# Minibinder variants against bacterial dihydroorotate dehydrogenase

The target is bacterial dihydroorotate dehydrogenase: MNDPHPLIYKILTPAQWQAFQNDGQFLGAPIDLADGFIHFSAEHQVEETVAKHFAGQGDLILAEVATDSLGEALRWEVSRGGDLFPHLYAPLALKAVVRHTVLPQLETGSHRFPVQW

The starting binder, and first baseline, is: SMTAAELKAELERMERQLQFFYTVANIYRADGNSPYQAQVALEIHRRRYREFLQVVREYERAQ

Co-folded model of the target and the binder:
Amino acid sequence: MNDPHPLIYKILTPAQWQAFQNDGQFLGAPIDLADGFIHFSAEHQVEETVAKHFAGQGDLILAEVATDSLGEALRWEVSRGGDLFPHLYAPLALKAVVRHTVLPQLETGSHRFPVQW
Amino acid sequence: SMTAAELKAELERMERQLQFFYTVANIYRADGNSPYQAQVALEIHRRRYREFLQVVREYERAQ
């Protein structure tokens, strides 16, 4: 059965990305550890998530993750605003990251996305 | 007010949350790190789970 979301996205700071690469797995950002699951965004949710929660926080890393490697620990759950968001109830293996992109911070504090990211 | 199905679904979600915290705490311990934040989060959520479980059981008894 084809997954309607074959890719999901994690927004990381460069320090978090470096630690993730060093460790081979990601245990969660502070909010993930507070909530007890790793927060992700679907493709259509990424730009709003960055704008609302990451403005002014420096350059970011957008990690693209293959959902078919995550198993039953990945759940789509209603979050604020009534939309479904992907939540991972397990550590994230580095192998699940298929691509990453730098999102540079602009002078306004917002971030620049490549045209086809 | 939550239905019986909604209460059970929330309990299952809390079980997944606890599994996540146990997994993280075990990884930190195996690496020799101090897992203070992970242990605190685990203990907080164990308490919340036990309390919510009692709410579910009381609801079921009242039906």

All structures and binding outcomes here are a computer model's predictions, not measurements.

## R16E

Arg16, in the binder's first helix, forms a salt bridge with target Glu77 and lies against target Tyr89 and the like-charged Arg75. What happens when R16E reverses its charge?

Prediction: The mutation is strongly disfavored by the calculation, and no reliable bound arrangement emerges. Glutamate might suit Arg75, but turning the attraction to Glu77 into repulsion probably costs more.

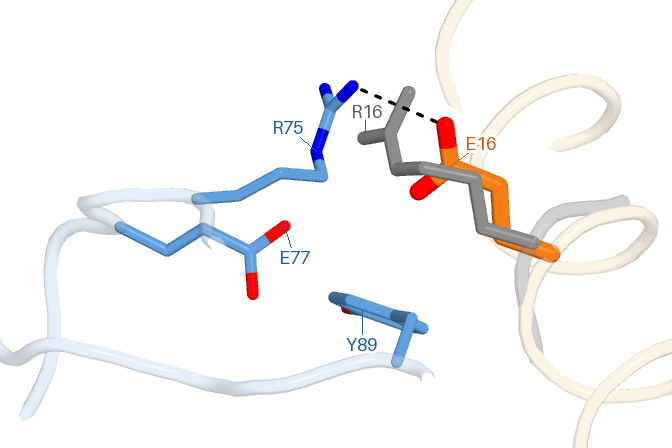
R16E beside target Arg75, Glu77 and Tyr89, with the old side chain gray, the new one orange and target residues blue. Only one of the repeated predictions is pictured each time, with dashes for its possible hydrogen bonds; the text goes by what most predictions agree on, which may be fewer bonds.

## F20P

Binder Phe20, also in the first helix, nestles against target Gly36, Phe37, Ile38, Tyr89 and Ala90, all in loops. How does F20P fare?

Prediction: Proline is predicted to destabilize the complex greatly, and the binder's placement becomes uncertain. The mutation removes the aromatic ring and a backbone hydrogen-bond donor, so both the packing and the helix may suffer.

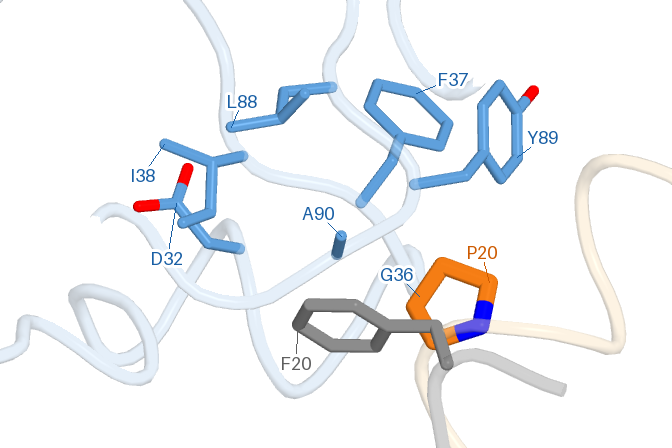
F20P laid onto the baseline pose, near target Gly36, Phe37, Ile38, Tyr89 and Ala90.

## F20S

What if F20S puts a small, polar serine where the binder's ring meets the target loops around Phe37 and Tyr89?

Prediction: The modelled interface deteriorates sharply, leaving no dependable contacts to describe. Serine is probably too short to fill the space between these loops, and offers them little nonpolar surface.

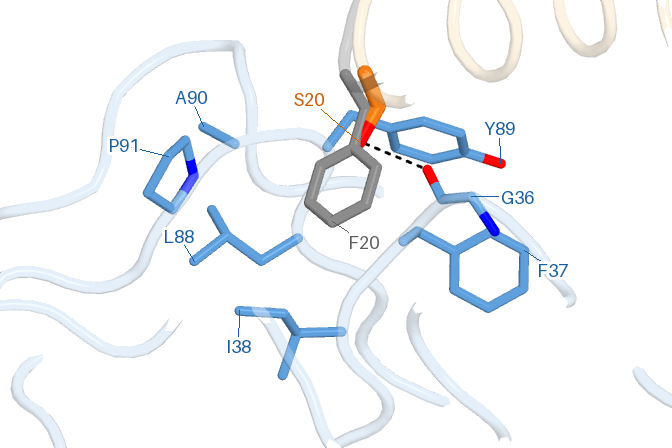
F20S with target Gly36, Phe37, Ile38, Tyr89 and Ala90.

## R13D

Arg13, in the binder's first helix, rests against target Glu77. What does an aspartate do here, in R13D?

Prediction: This mutation is predicted to be very harmful. The model cannot place the binder with confidence, plausibly because a short, negative side chain replaces a long, positive one beside the acidic Glu77.

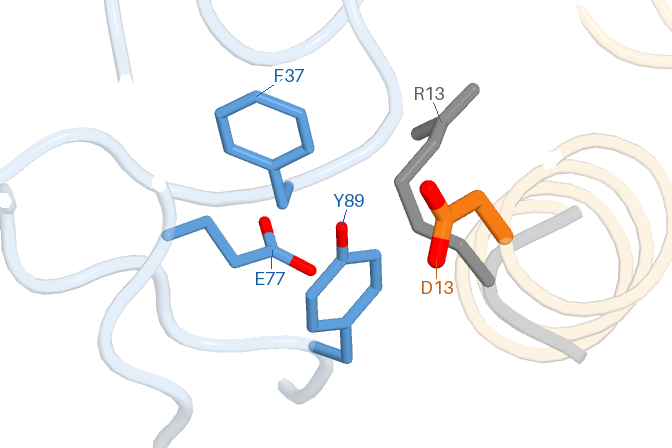
R13D near target Phe37, Glu77 and Tyr89.

## Q54P

Gln54 lies in the binder's second helix and makes no lasting contact with the target. What is the effect of Q54P?

Prediction: It is predicted to be harmless but brings no gain, so the starting design remains the baseline. Pro54 has no lasting contact either. Proline often bends a helix, but any distortion here may be too remote to affect the interface.

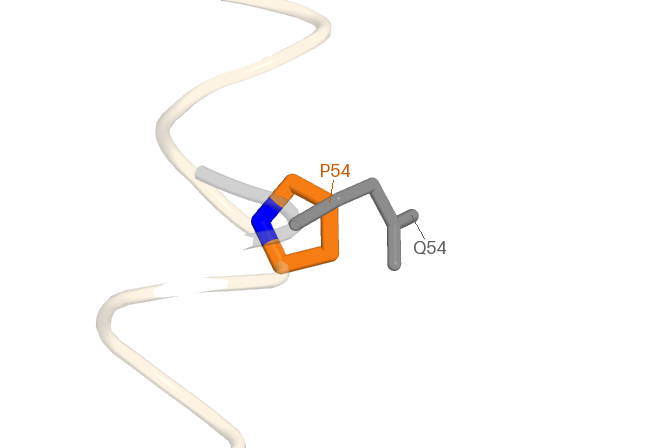
Q54P, with no target residue close enough to be drawn.

## R48K

Binder Arg48, in the second helix, also has no consistent partner on the target. What follows when R48K exchanges one positive side chain for another?

Prediction: The modelled interface improves greatly, and this variant becomes the baseline. Lys48 likewise has no consistent target contact, while binder Arg13 loses its close packing against target Glu77. These contacts do not explain the gain.

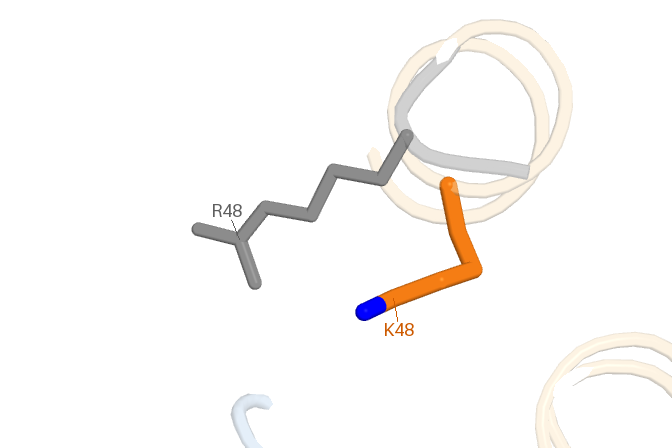
R48K, with the old binder laid onto the new pose and no target residue near enough to show.

## I44Y

Ile44, in the binder's second helix, only grazes target Leu33. How does the larger, aromatic side chain of I44Y compare?

Prediction: Tyrosine is disfavored by the calculation, so Ile44 stays. Tyr44 finds no steady hold on the target, although binder Arg13 regains its packing against target Glu77. The ring may fit poorly at this edge, but the contacts give no clear cause.

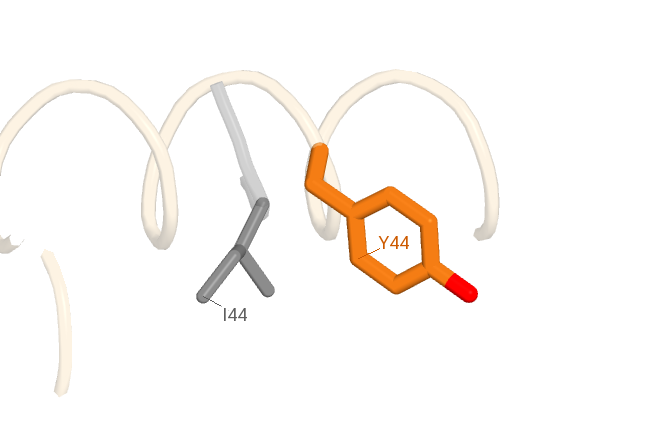
I44Y, with the old binder laid onto the new pose and no target residue within drawing range.

## F20E

With Lys48 in place, binder Phe20 still sits against target Gly36, Phe37, Ile38, Tyr89 and Ala90. What does F20E do by bringing in a negative charge?

Prediction: Glutamate is predicted to destabilize the complex severely, and no trustworthy pose results. Beyond the loss of the ring, a likely cost is stripping water from a carboxylate in largely nonpolar surroundings.

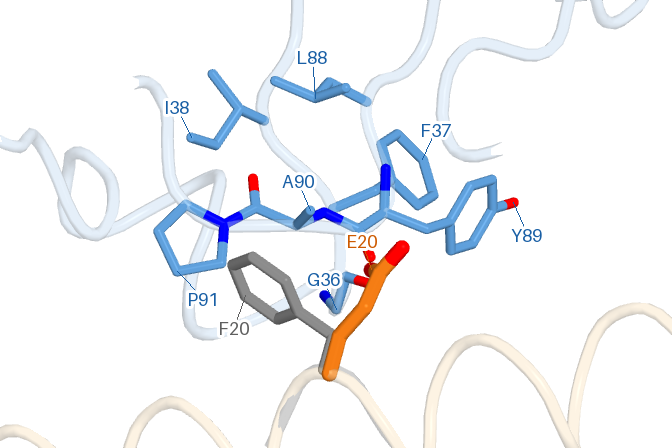
F20E laid onto the baseline pose, with target Gly36, Phe37, Ile38, Tyr89 and Ala90.

## R13Y

In the current baseline, binder Arg13 makes a salt bridge with target Glu77 and a hydrogen bond to target Tyr89. How does R13Y turn out?

Prediction: The calculation strongly disfavors it. Tyr13 leans on target Phe37 instead, and binder Phe21 picks up contact with target Leu33. The added packing apparently cannot replace the lost polar interactions; together with R13D, this suggests a preference for a long, positive side chain.

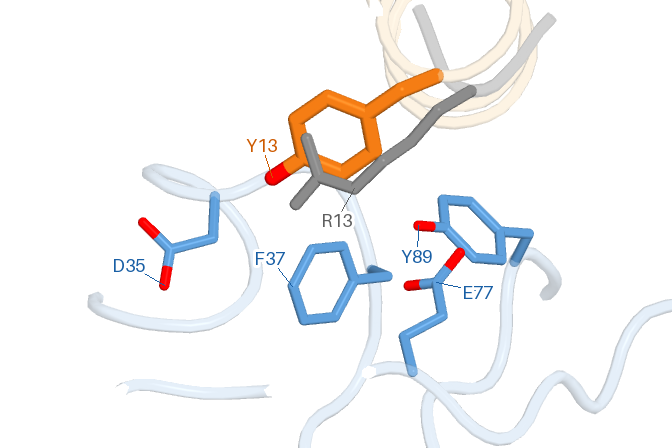
R13Y among target Asp35, Phe37, Glu77 and Tyr89.

## F20D

Aspartate is shorter than glutamate by a methylene group. What happens when F20D places it where binder Phe20 meets the target's Phe37 and Tyr89 loops?

Prediction: The modelled interface deteriorates badly, and the binder has no well-defined position. Aspartate probably leaves much of the ring's space empty while adding a charge that these loops cannot balance.

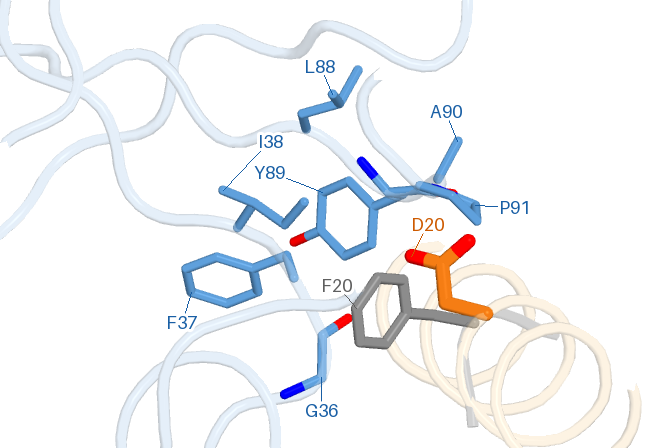
F20D laid onto the baseline pose, beside target Gly36, Phe37, Ile38, Tyr89 and Ala90.

## F20L

F20L offers the same target loops a branched, hydrophobic side chain in place of the binder's flat ring. How is it received?

Prediction: Leucine is predicted to be very harmful, and its contacts cannot be assigned reliably. Hydrophobicity alone seems insufficient: the site probably depends on phenylalanine's size and aromatic shape.

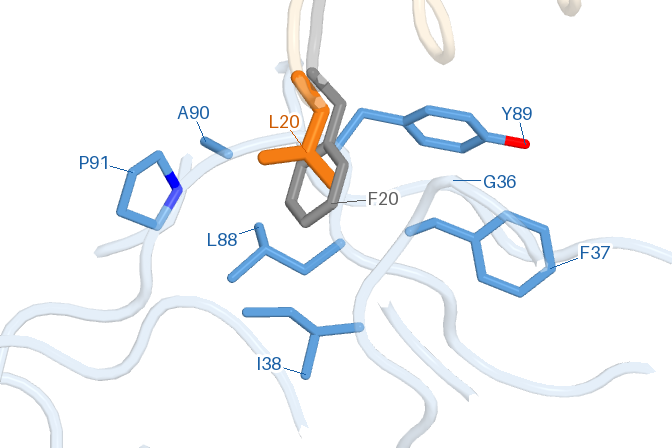
F20L facing target Gly36, Phe37, Ile38, Tyr89 and Ala90.

## F21L

Next along the first helix, binder Phe21 touches target Gly36. What does the same substitution, F21L, do here?

Prediction: It is predicted to stabilize the complex, and joins R48K in the baseline. Leu21 keeps the Gly36 contact and also reaches target Leu33. A smaller, branched side chain may settle more easily against this surface than a rigid ring.

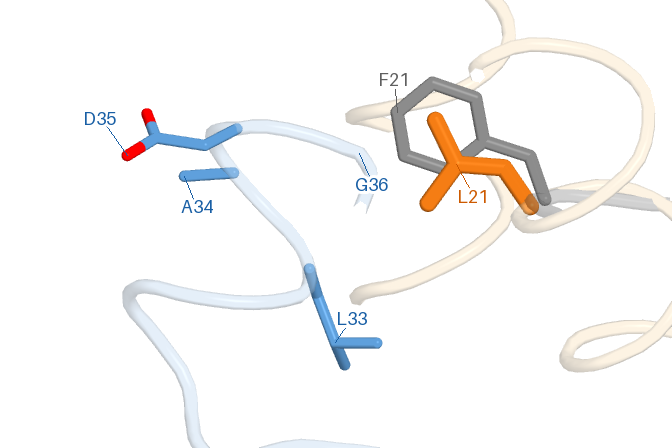
F21L alongside target Leu33, Ala34, Asp35 and Gly36.

## I27L

Farther along the first helix, binder Ile27 lies against target Gln25 and Leu27. What comes of moving its branch point with I27L?

Prediction: The modelled interface fares about the same, and Ile27 is kept. The new leucine contacts target Leu27 but not Gln25, which suggests that the hydrophobic contact matters more and that either isomer can supply it.

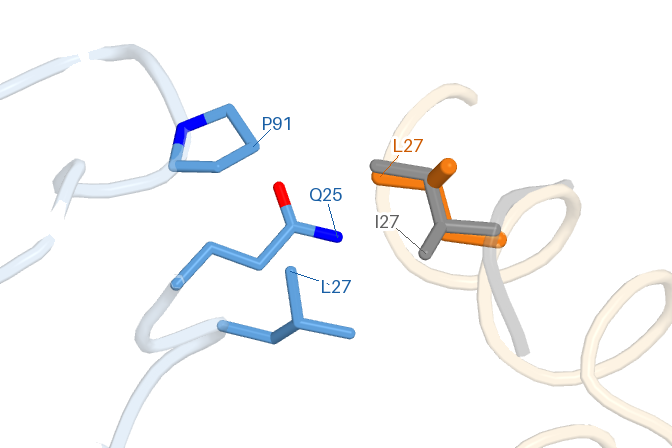
I27L near target Gln25, Leu27 and Pro91.

## Q37L

Gln37, in the binder's second helix, brushes target Pro30 and Leu33. What if Q37L makes it nonpolar?

Prediction: The mutation is neither favored nor disfavored by the calculation, and is not carried forward. Leu37 makes no persistent target contact, so the glutamine's faint touches probably contribute little.

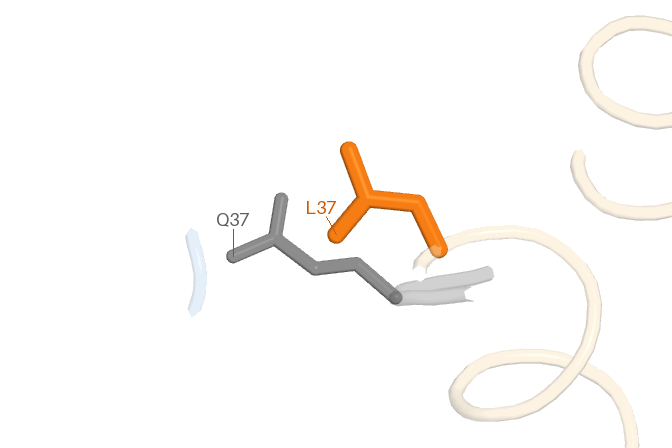
Q37L, with the old binder laid onto the new pose and no target residue close enough to appear.

## F20P alongside Leu21 and Lys48

Binder Phe20 now touches target Leu33 as well as Gly36, Phe37, Ile38, Tyr89 and Ala90. How does F20P fare in this setting?

Prediction: Proline is again predicted to be very harmful, with no convincing bound pose. The mutations carried so far apparently cannot offset the missing ring and the likely strain on the helix.

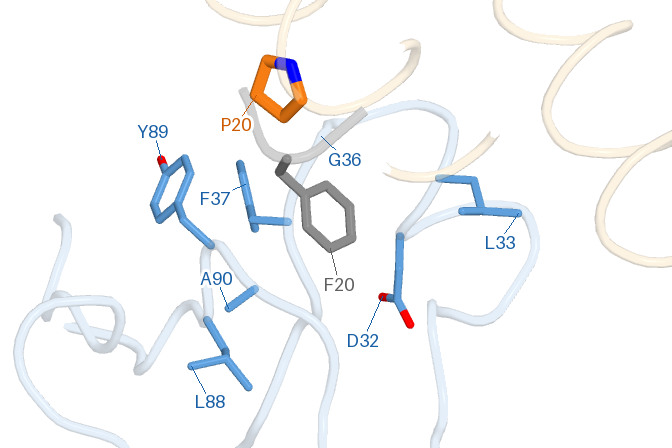
F20P with target Leu33, Gly36, Phe37, Tyr89 and Ala90.

## A41V

Ala41, in the binder's second helix, makes only glancing contact with target Leu33 and Ala34. What does the extra bulk of A41V do?

Prediction: Valine is predicted to be neither helpful nor harmful, so Ala41 remains. Val41 merely skims Leu33, and probably buries too little additional surface to matter.

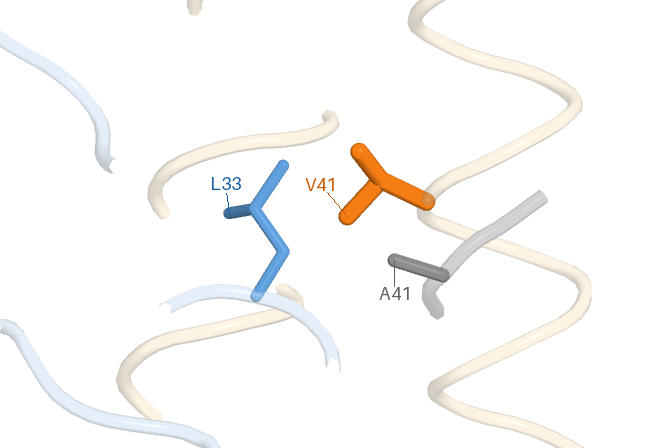
A41V beside target Leu33, with the old binder laid onto the new pose.

## F20Q

Glutamine is fairly long, polar and uncharged. What happens when F20Q substitutes it for the binder's ring, which meets target Leu33 and the Phe37 and Tyr89 loops?

Prediction: The variant is heavily disfavored by the calculation, and the baseline stands. Gln20 keeps contact with target Gly36, Tyr89 and Ala90 and hydrogen-bonds to the Ala90 backbone, but loses Leu33, Phe37 and Ile38. The hydrogen bond seems a poor trade for that hydrophobic packing.

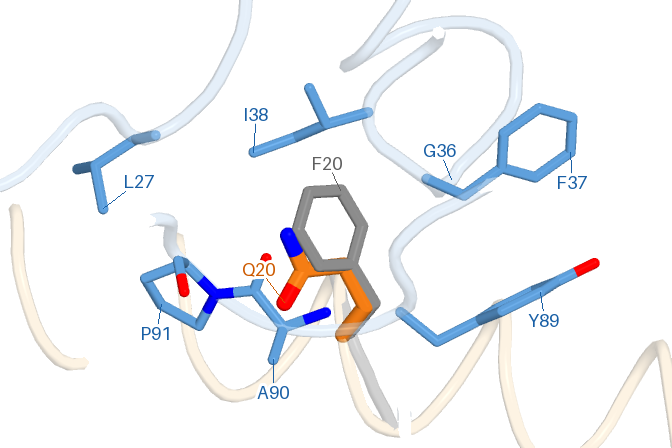
F20Q among target Gly36, Phe37, Ile38, Tyr89 and Ala90.

## R48K and F21L together

The best design in the series carries R48K and F21L, and is strongly favored by the calculation over the start, with a confidently modelled interface.

Its sequence is: SMTAAELKAELERMERQLQFLYTVANIYRADGNSPYQAQVALEIHRRKYREFLQVVREYERAQ

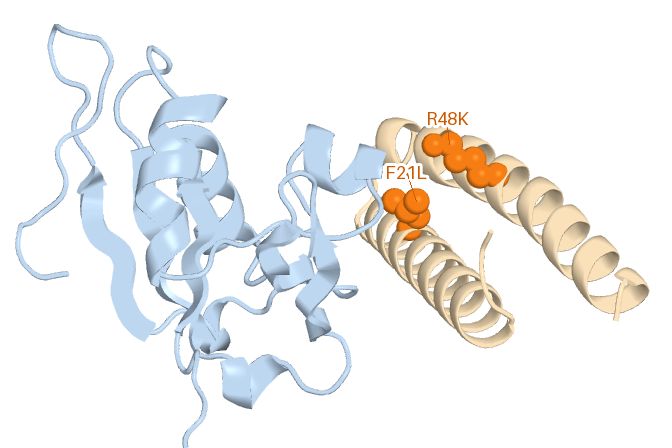
The whole final complex, with the target pale blue, the binder pale orange and the side chains from F21L and R48K as orange spheres.

What does this target want from a binder?

The predictions favor a helix laid across the target's loops, with binder Phe20 against target Leu33, Gly36, Phe37, Ile38, Tyr89 and Ala90. They also favor arginines at binder positions 13 and 16, facing target Glu77, and leucine over phenylalanine at position 21, beside target Leu33 and Gly36. Lysine is preferred to arginine at binder position 48, for reasons the contacts do not reveal.

In the model, binder Val24, Ile27 and Tyr28 cover target Leu27, and binder Thr23 meets target Pro91. Binder Gln17 and His45 hydrogen-bond to the backbones of target Asp35 and Ala34, respectively. Of these positions only 27 is varied, and leucine serves about as well there.

The predictions argue against acidic residues at binder positions 13 and 16, tyrosine at 13 or 44, and every tested replacement of Phe20, whether proline, polar, acidic or aliphatic. They are largely indifferent to Q37L, A41V and Q54P, which lie at or beyond the edge of the interface.